# Interface mutations in a minibinder designed against a Myxococcus DUF4823 protein

Target, a DUF4823 domain-containing protein from Myxococcus (possibly a single domain of it): MKSTRWTVLSFLFLSACVTKTEITRLRAGPPQLTAAESLYVFIPADGVYENKRFAGSALATSKAVFVAFYKRTPHVKLGNLTESFEEGMKAARAAQSKYLVRPTLLHWEDRATQWSGKPDQIDVKLELIDVATGKVVNSTRLKATSESMSHLSSRPEDLLPKPLEQFVSSLY

Starting design, a 64-residue minibinder with two helices: QSALEYLKEDYKKLSKQFKKLIKQYKKAKANGDDDKAKEVMAELKRTIADMKDTLLIIAQQMAQ

This is the structural model for those sequences.
């Protein structure tokens, strides 16, 4: 019995902040995960927009990824700040993690004011990497924007939990 | 920087923000500024959620 009914209900409720989300699977054929598979959540480089680095955006993203997966399994580890991808893969192997989850912040936009006409925007690629082989077994792109009419969604990271929950649910 | 060290630092920042927001909420209520009070309450809810998530991750990292 698939859980499609609760997904439909989530589309019927109005949020206090109007957001648009788009989830695009870039690589088909993910494994069916169970609570037994362990995950290592990598912390990528911070997001950049118009030559401005958004300090803390990578940590905020990886914390959101951790929390989303933790709802399905207790076997989740958060990586270290400033580790390279190679160092993260080595750490994941040493921790005997089955998969490494690698976020990449493709677009990260924090609006300057609520009157600018530019919404908050994120574009995050998530790769699920088999630690033993180094192969990418799932690649999914999450895009989300806030509508410009509300100051209640003033931070780009507020856009992450909902599309991450949808993504993680698709893997289990 | 180790995961536990930076998570503890992050939690300290969130705690400071929480205290600041509590003061702002009380001031808005005392002034009868309902719009400001709603804005601050929304920020409080986000800050509380961030604090809960950060503590969860700290607890999980310490258990490993």
């Amino acid at each position: 019995m698939k859980s499609t009914r609760w997904t439909v209900l989530s589309f019927l409720f109005l949020s206090a902040c109007v957001t648009k989300t788009e989830i695009t699977r870039l690589r088909a054929g993910p494994p069916q995960l169970t609570a037994a598979e362990s995950l290592y959540v990598f912390i990528p480089a911070d997001g950049v927009y118009e030559n401005k680095r958004f300090a803390g955006s990578a940590l905020a993203t990886s914390k959101a990824v951790f929390v989303a997966f933790y709802k399905r399994t207790p076997h989740v580890k958060l990586g270290n700040l400033t580790e390279s991808f190679e160092e993260g893969m080595k750490a994941a192997r040493a921790a005997q993690s089955k998969y490494l989850v690698r976020p990449t912040l493709l677009h990260w936009e924090d609006r300057a004011t609520q009157w600018s006409g530019k919404p908050d925007q994120i574009d995050v690629k998530l790769e699920l990497i088999d630690v033993a082989t180094g192969k990418v077994v799932n690649s999914t792109r999450l895009k989300a924007t806030s509508e410009s009419m509300s100051h209640l969604s003033s931070r780009p990271e507020d856009l992450l939990p909902k599309p991450l929950e949808q993504f993680v649910s698709s893997l289990y | 920087q180790s995961a536990l060290e930076y998570l503890k630092e992050d939690y300290k920042k969130l705690s400071k923000q929480f205290k600041k927001l509590i003061k702002q909420y009380k001031k808005a209520k005392a002034n009868g500024d309902d719009d400001k009070a709603k804005e601050v309450m929304a920020e409080l809810k986000r800050t509380i959620a961030d604090m809960k998530d950060t503590l969860l991750i700290i607890a999980q990292q310490m258990a490993q």

The site on the target comprised helical residues (Leu59, Lys63, Phe66, Val67, Tyr70 and Asp158), a strand (Val76 to Leu78) and surrounding loops, including Ile43, Pro74, Gly79 to Leu81, and Leu152 to Arg155. The binder's first helix lay against target Leu59, Leu78 and the loop around Asn80. Its second helix ran from target Arg155 and Asp158, past Lys63, to Phe66, Tyr70 and the strand.

All structures and binding changes described here are a computational model's predictions, not experimental observations. In each round, a script introduced mutations into the best design so far, called the template, and the variant was compared with that template.

## The second helix

In round 1, Q60V, near the end of the binder's second helix, outperformed the starting design in silico. Gln60 had rested against target Phe66 and Tyr70 while hydrogen bonding to Tyr70 and the backbone of Pro74. Valine gave up both bonds but kept the aromatic contacts. Binder Ile57 also gained a contact with target Val67, and binder Gln1 formed a backbone hydrogen bond with target Leu81. A compact nonpolar group probably suited the two rings better than an amide, which is costly to remove from water. The variant became the template.

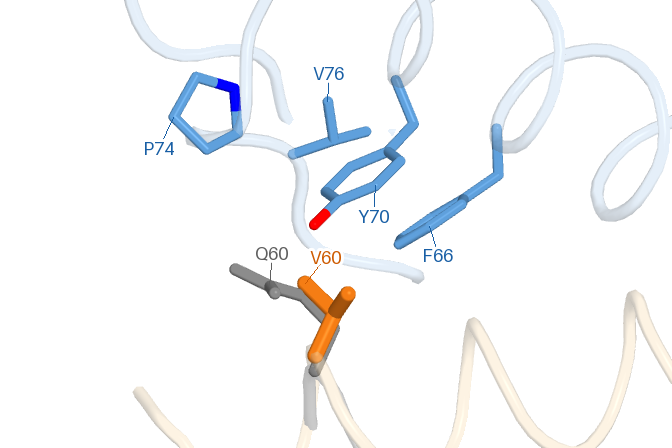
Q60V beside target Phe66, Tyr70, Pro74 and Val76, with the old side chain in gray, the new one in orange and target residues in blue. The close-ups each come from a single predicted structure, whose polar contacts are dashed; the text goes by what most predictions agree on, which may be fewer bonds.

Round 2 tested the neighboring mutation Q61L, and the predicted effect was neutral. Binder Gln61 had touched target Leu78 and hydrogen bonded to its backbone, whereas leucine lay against target Phe66. Binder Gln64 gained a hydrogen bond to target Lys77, but the binder's N-terminus lost its bonds to target Asn80 and Leu81, and binder Asp50 lost its salt bridge with target Arg155. The gains and losses may have balanced, and Gln61 was retained.

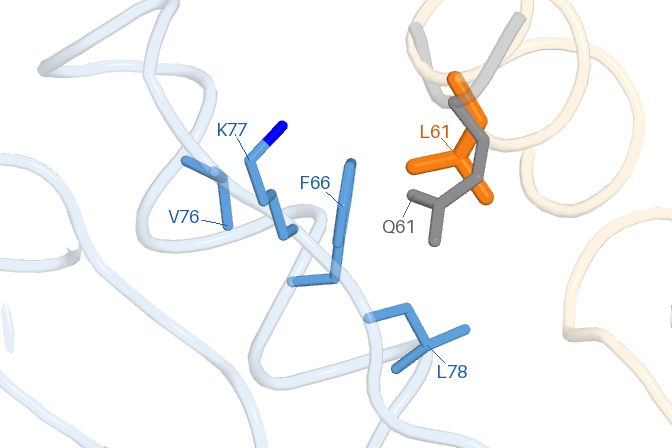
Q61L with target Phe66, Val76, Lys77 and Leu78.

R46K, earlier in the same helix, performed on a par with the template in silico in round 3. Binder Arg46 had formed a salt bridge with target Asp158 and a hydrogen bond to the backbone of Ser153, while lying close to the like charge of Arg155. Lysine lost the hydrogen bond but preserved the salt bridge and touched both Arg155 and Asp158. Either positive side chain seemed adequate, and arginine stayed.

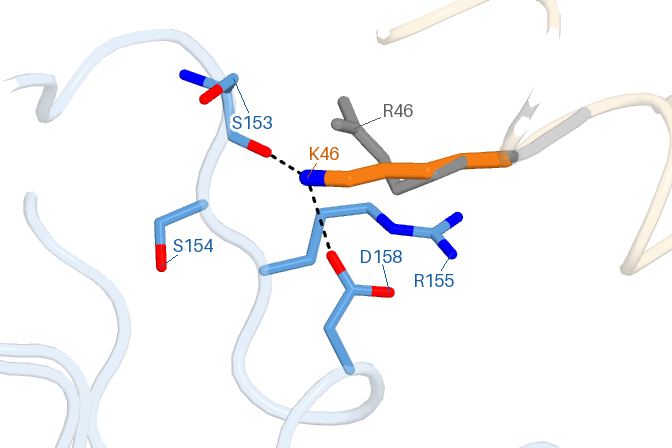
R46K near target Ser153, Ser154, Arg155 and Asp158, with the old binder superimposed on the new pose.

In round 4, I57T was expected to reduce affinity sharply. Binder Ile57 had sat among target Lys63, Phe66, Val67 and Leu78, and the smaller, polar threonine reached only Lys63 and Phe66. The binder shifted, bringing its Leu7 against target Leu59 and Lys63 and its Asp50 into a salt bridge with Lys63, while its first helix lost contacts with target Ile43, Asn80 and Leu81. Isoleucine probably filled a hydrophobic hollow that set the position of the whole binder. The mutation was discarded.

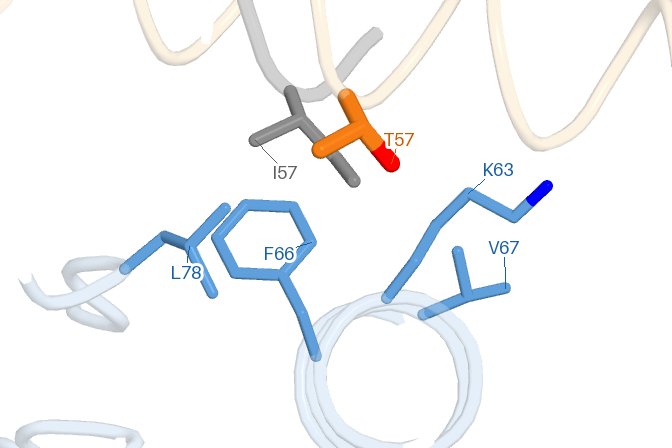
I57T among target Lys63, Phe66, Val67 and Leu78.

## The start of the first helix

Round 5 introduced A3S, which left predicted affinity essentially unchanged. Binder Ala3 had used its backbone to hydrogen bond with target Asn80. Serine only grazed target Leu78, Gly79 and Asn80, and the bond between binder Gln1 and target Leu81 also disappeared. These backbone bonds apparently contributed little, and the template stood.

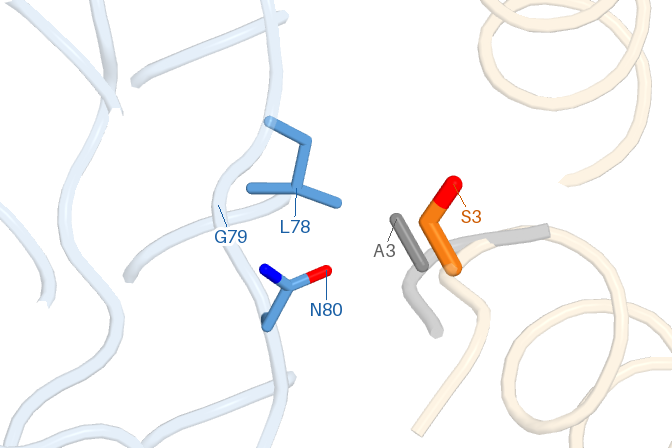
A3S next to target Leu78, Gly79 and Asn80.

For A3I, in round 6, the predicted effect was positive. Isoleucine kept the backbone bond to target Asn80 and added side-chain contacts with Ile43, Leu78, Asn80 and Leu81. Binder Tyr6 drew away from target Ile43 and Leu78, and binder Gln1 lost its bond to target Leu81. The larger branched side chain appeared to cover a hydrophobic patch that alanine and serine were too short to fill. Ile3 was carried forward alongside Val60.

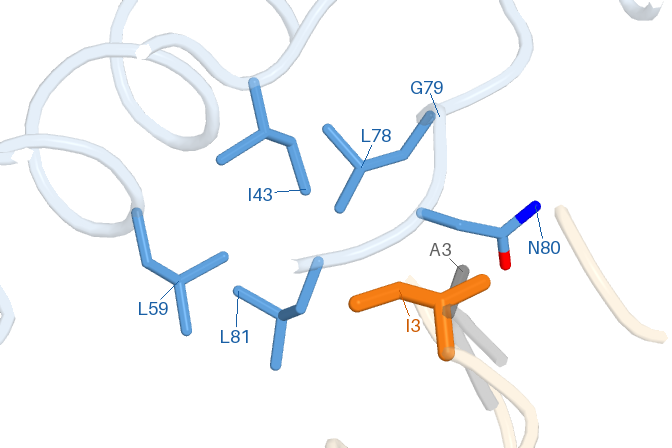
A3I with target Ile43, Leu59 and Leu78 through Leu81.

## The rim and center of the interface

Round 7 paired K29A in the first helix with E43D in the second, and the variant matched the template in silico. Binder position 29 had no lasting contact with the target as either lysine or alanine. Binder Glu43 had only brushed target Ser153, whereas the shorter aspartate hydrogen bonded to it. A bond at the rim competes with water, which may explain why no benefit emerged. Neither mutation was kept.

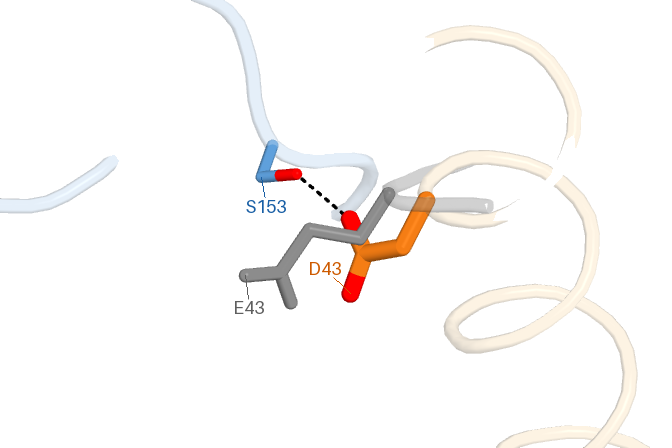
E43D beside target Ser153.

The combination of T54L and I57L in round 8 was expected to reduce affinity greatly. Binder Thr54 had hydrogen bonded to target Lys63, a bond that leucine could not make. Binder Leu57 still met target Lys63 and Phe66 but, unlike isoleucine, missed Leu78, and binder Gln61 lost its hold on Leu78 as well. The missing polar bond, the different branching at position 57, or both could have been responsible. The pair was rejected.

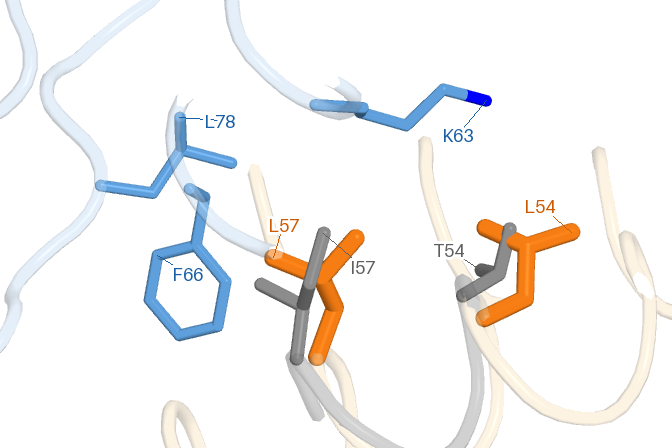
T54L and I57L with target Lys63, Phe66 and Leu78.

In round 9, K38A together with E43D, both in the second helix, had a neutral predicted effect. Binder Lys38 had made no persistent contact, and alanine came only into marginal contact with target Leu152. Binder Asp43 again bonded to target Ser153, once more without an evident advantage. The template was unchanged.

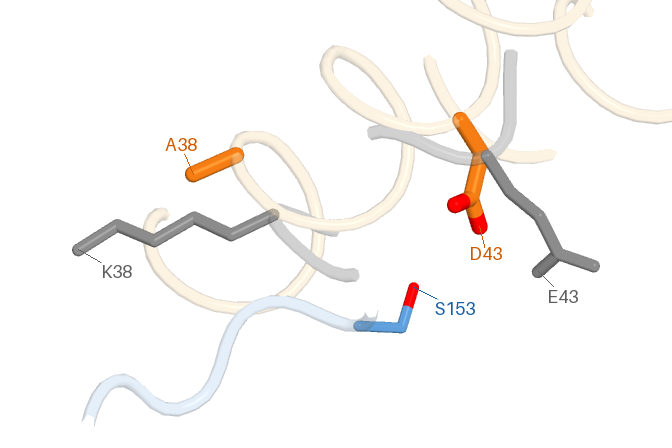
E43D and K38A, with target Ser153 drawn.

Round 10 combined L44I and K52A, and predicted affinity stayed about level. Neither of these second-helix positions engaged the target consistently before or after mutation, so the interface had little to gain or lose directly. Both original residues were retained.

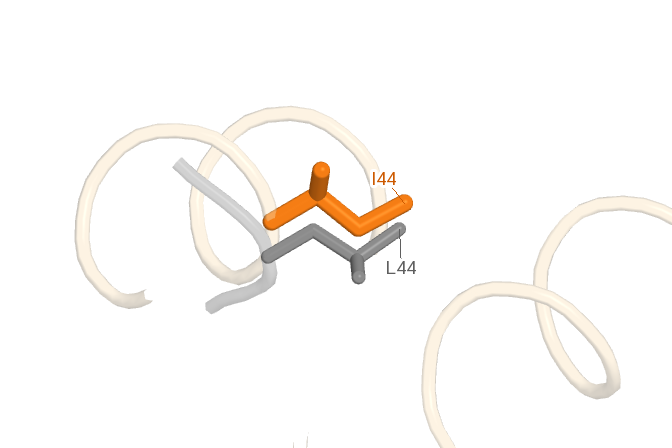
L44I, with no target residue near enough to be drawn.

V60L underperformed the template by a wide margin in silico in round 11. Leucine contacted target Phe66 and Tyr70, just as valine had. However, binder Ile57 no longer reached target Leu78, binder Gln61 lost its hydrogen bond to that residue's backbone, and binder Arg46 lost contact with target Arg155. The longer side chain may have propped the helix away from the surface, suggesting that fit mattered here as well as hydrophobicity. Val60 remained.

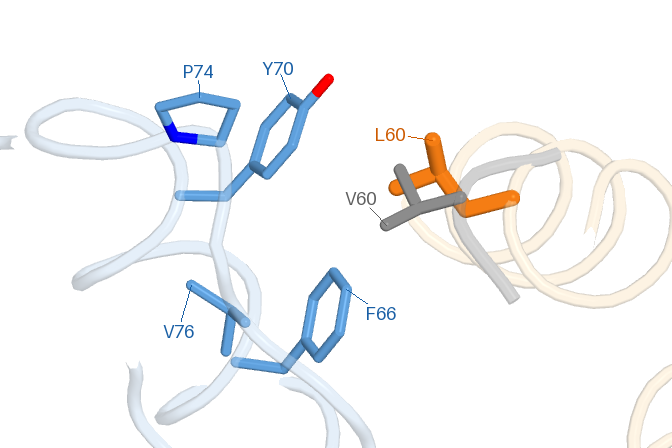
V60L beside target Phe66, Tyr70, Pro74 and Val76.

In round 12, the predicted effect of I57F was strongly negative. Binder Ile57 had nestled against target Lys63, Phe66 and Leu78, but with phenylalanine the binder could not be placed reliably, so no new contacts could be assigned. The rigid ring was plausibly too large for the hollow. Together with the threonine result, this pointed to narrow requirements of size and shape, and Ile57 was kept.

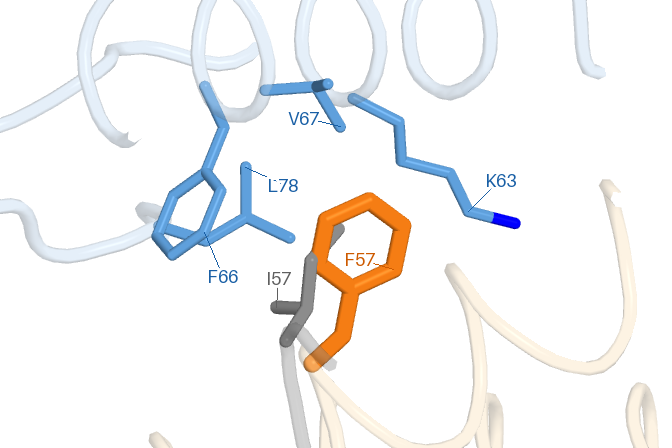
I57F with target Lys63, Phe66, Val67 and Leu78.

## The two ends of the binder

S2T, in the binder's N-terminal loop, made no appreciable difference to predicted affinity in round 13. Ser2 had only skimmed target Asn80, and threonine made no lasting contact. The position seemed to lie outside the working interface, and serine stayed.

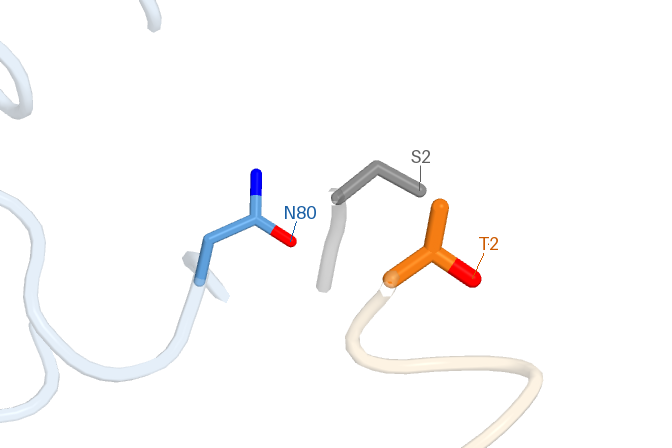
S2T near target Asn80.

Round 14 brought Y6R in the first helix and M62E in the second, and together they were expected to enhance affinity. Binder Arg6 lay against target Leu59 and Leu81 as tyrosine had, presumably using the nonpolar stem of its side chain. Binder position 62 had no sustained target contact as either methionine or glutamate. Nearby, target Lys63 gained a contact with binder Leu7 and lost its salt bridge with binder Asp10. These contacts did not clearly explain the improvement, and neither mutation was tested alone. Both entered the template.

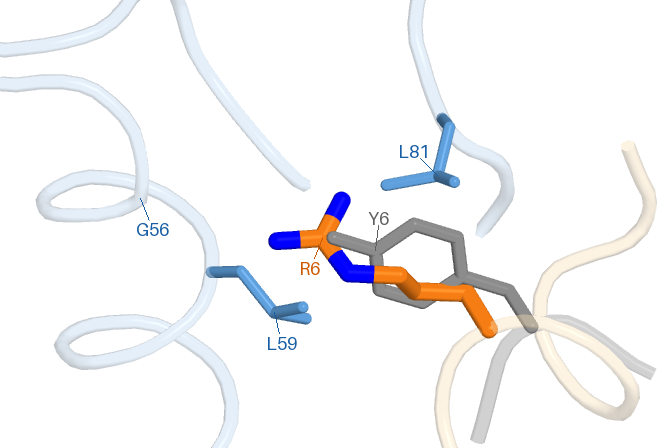
Y6R with target Gly56, Leu59 and Leu81.

In round 15, I3Q underperformed heavily in silico. Binder Ile3 had covered target Ile43, Leu78 and Leu81, and glutamine exchanged all of this for a hydrogen bond to the backbone of target Gly79. The salt bridge between binder Asp10 and target Lys63 returned but evidently did not compensate. Seen alongside the alanine and serine variants, the result suggested that this patch rewarded nonpolar bulk rather than length alone. Ile3 was retained.

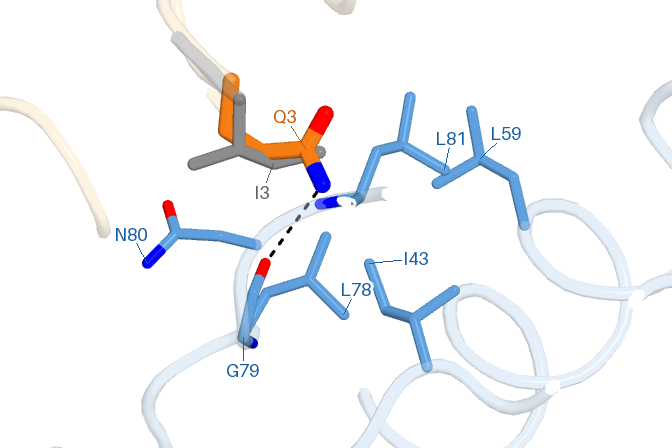
I3Q with target Ile43, Leu59 and Leu78 through Leu81.

V60W, tested in round 16, was expected to reduce affinity substantially. Tryptophan kept valine's contacts with target Phe66 and Tyr70, reached Pro74, and hydrogen bonded to the backbones of Pro74 and Val76. Meanwhile, binder Gln61 lost its packing against target Leu78, and binder Gln64 lost both its bond to target Val76 and its contact with Lys77. As with leucine, a larger residue seemed to disturb how its neighbors sat on the target strand. The template kept valine.

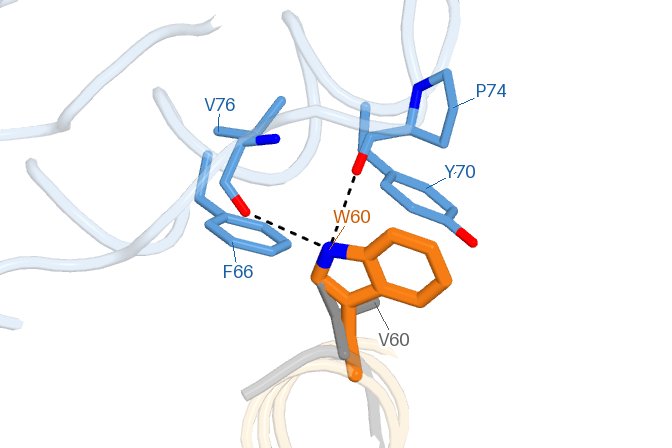
W60 from the V60W mutation, beside target Phe66, Tyr70, Pro74 and Val76.

For L7F in round 17, the predicted effect was markedly negative. Phenylalanine preserved the contacts of binder Leu7 with target Lys63 and Leu78 and added one with Leu59. Elsewhere, binder Ile3 separated from target Ile43, and binder Arg46 and Gln61 lost their hydrogen bonds to the backbones of target Ser153 and Leu78, respectively. Losses across both helices suggested that the ring had nudged the binder out of its close fit. The mutation was not adopted.

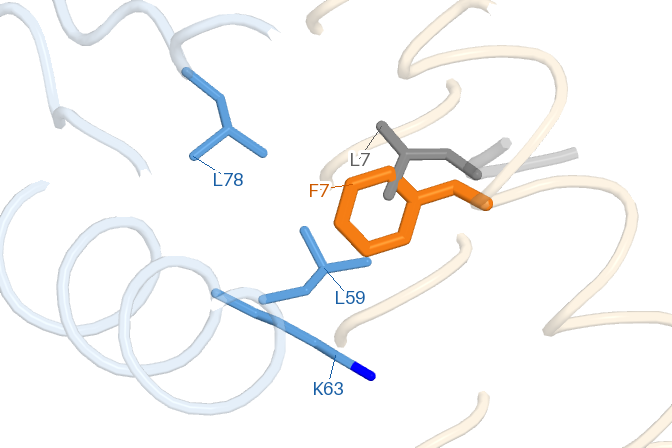
L7F among target Leu59, Lys63 and Leu78.

In round 18, E43V performed about as well as the template in silico. Valine, like glutamate, made only glancing contact with target Ser153. Charge and hydrogen bonding seemed to matter little at this rim position of the binder, and Glu43 remained.

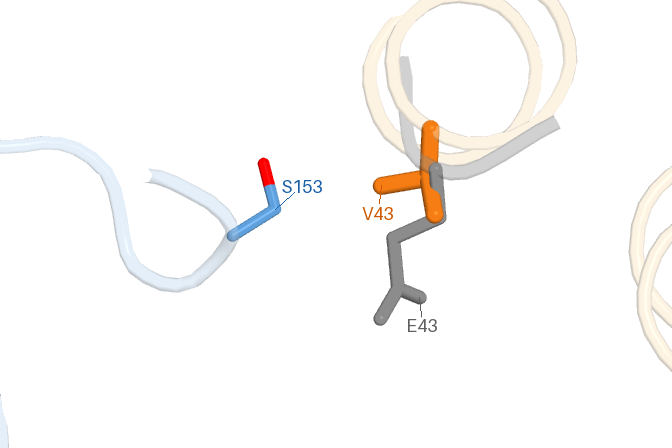
E43V beside target Ser153.

## The interface as a whole

The best design was the template established in round 14, carrying A3I, Y6R, Q60V and M62E. It far outperformed the starting design in silico, and its interface was predicted with confidence.

Final design: QSILERLKEDYKKLSKQFKKLIKQYKKAKANGDDDKAKEVMAELKRTIADMKDTLLIIAVQEAQ

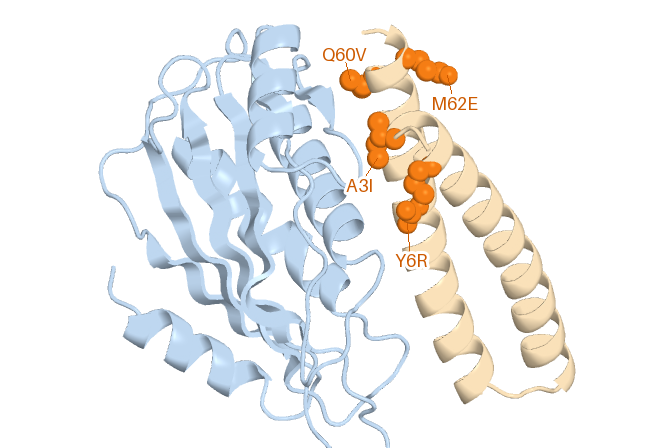
The whole final complex, with the target in pale blue, the binder in pale orange and side chains that differ from the starting design as orange spheres.

The predictions favored closely fitting aliphatic side chains at the binder positions that carried the interface. These were isoleucine at position 3 over target Ile43, Leu78 and Leu81; leucine at 7 against Lys63 and Leu78; isoleucine at 57 among Lys63, Phe66 and Leu78; and the small valine at 60 against Phe66 and Tyr70. Binder position 6 accommodated tyrosine or arginine over target Leu59 and Leu81, with arginine favored only in a variant that also carried Glu62.

Around this core, either arginine or lysine at binder position 46 could pair with target Asp158. The best design also kept polar links from binder Asp50, Thr54, Gln61 and Gln64 to target Arg155, Lys63, Leu78 and Val76, respectively, although none was shown to be essential. The mutations tried at binder positions 2, 29, 38, 43, 44 and 52 were tolerated without predicted benefit.

The predictions argued against aromatic residues at binder positions 7, 57 and 60, against leucine at 60, and against replacing the isoleucines at 3 and 57 with polar residues. In the models, a snug nonpolar fit across this site counted for more than extra bulk or additional hydrogen bonds.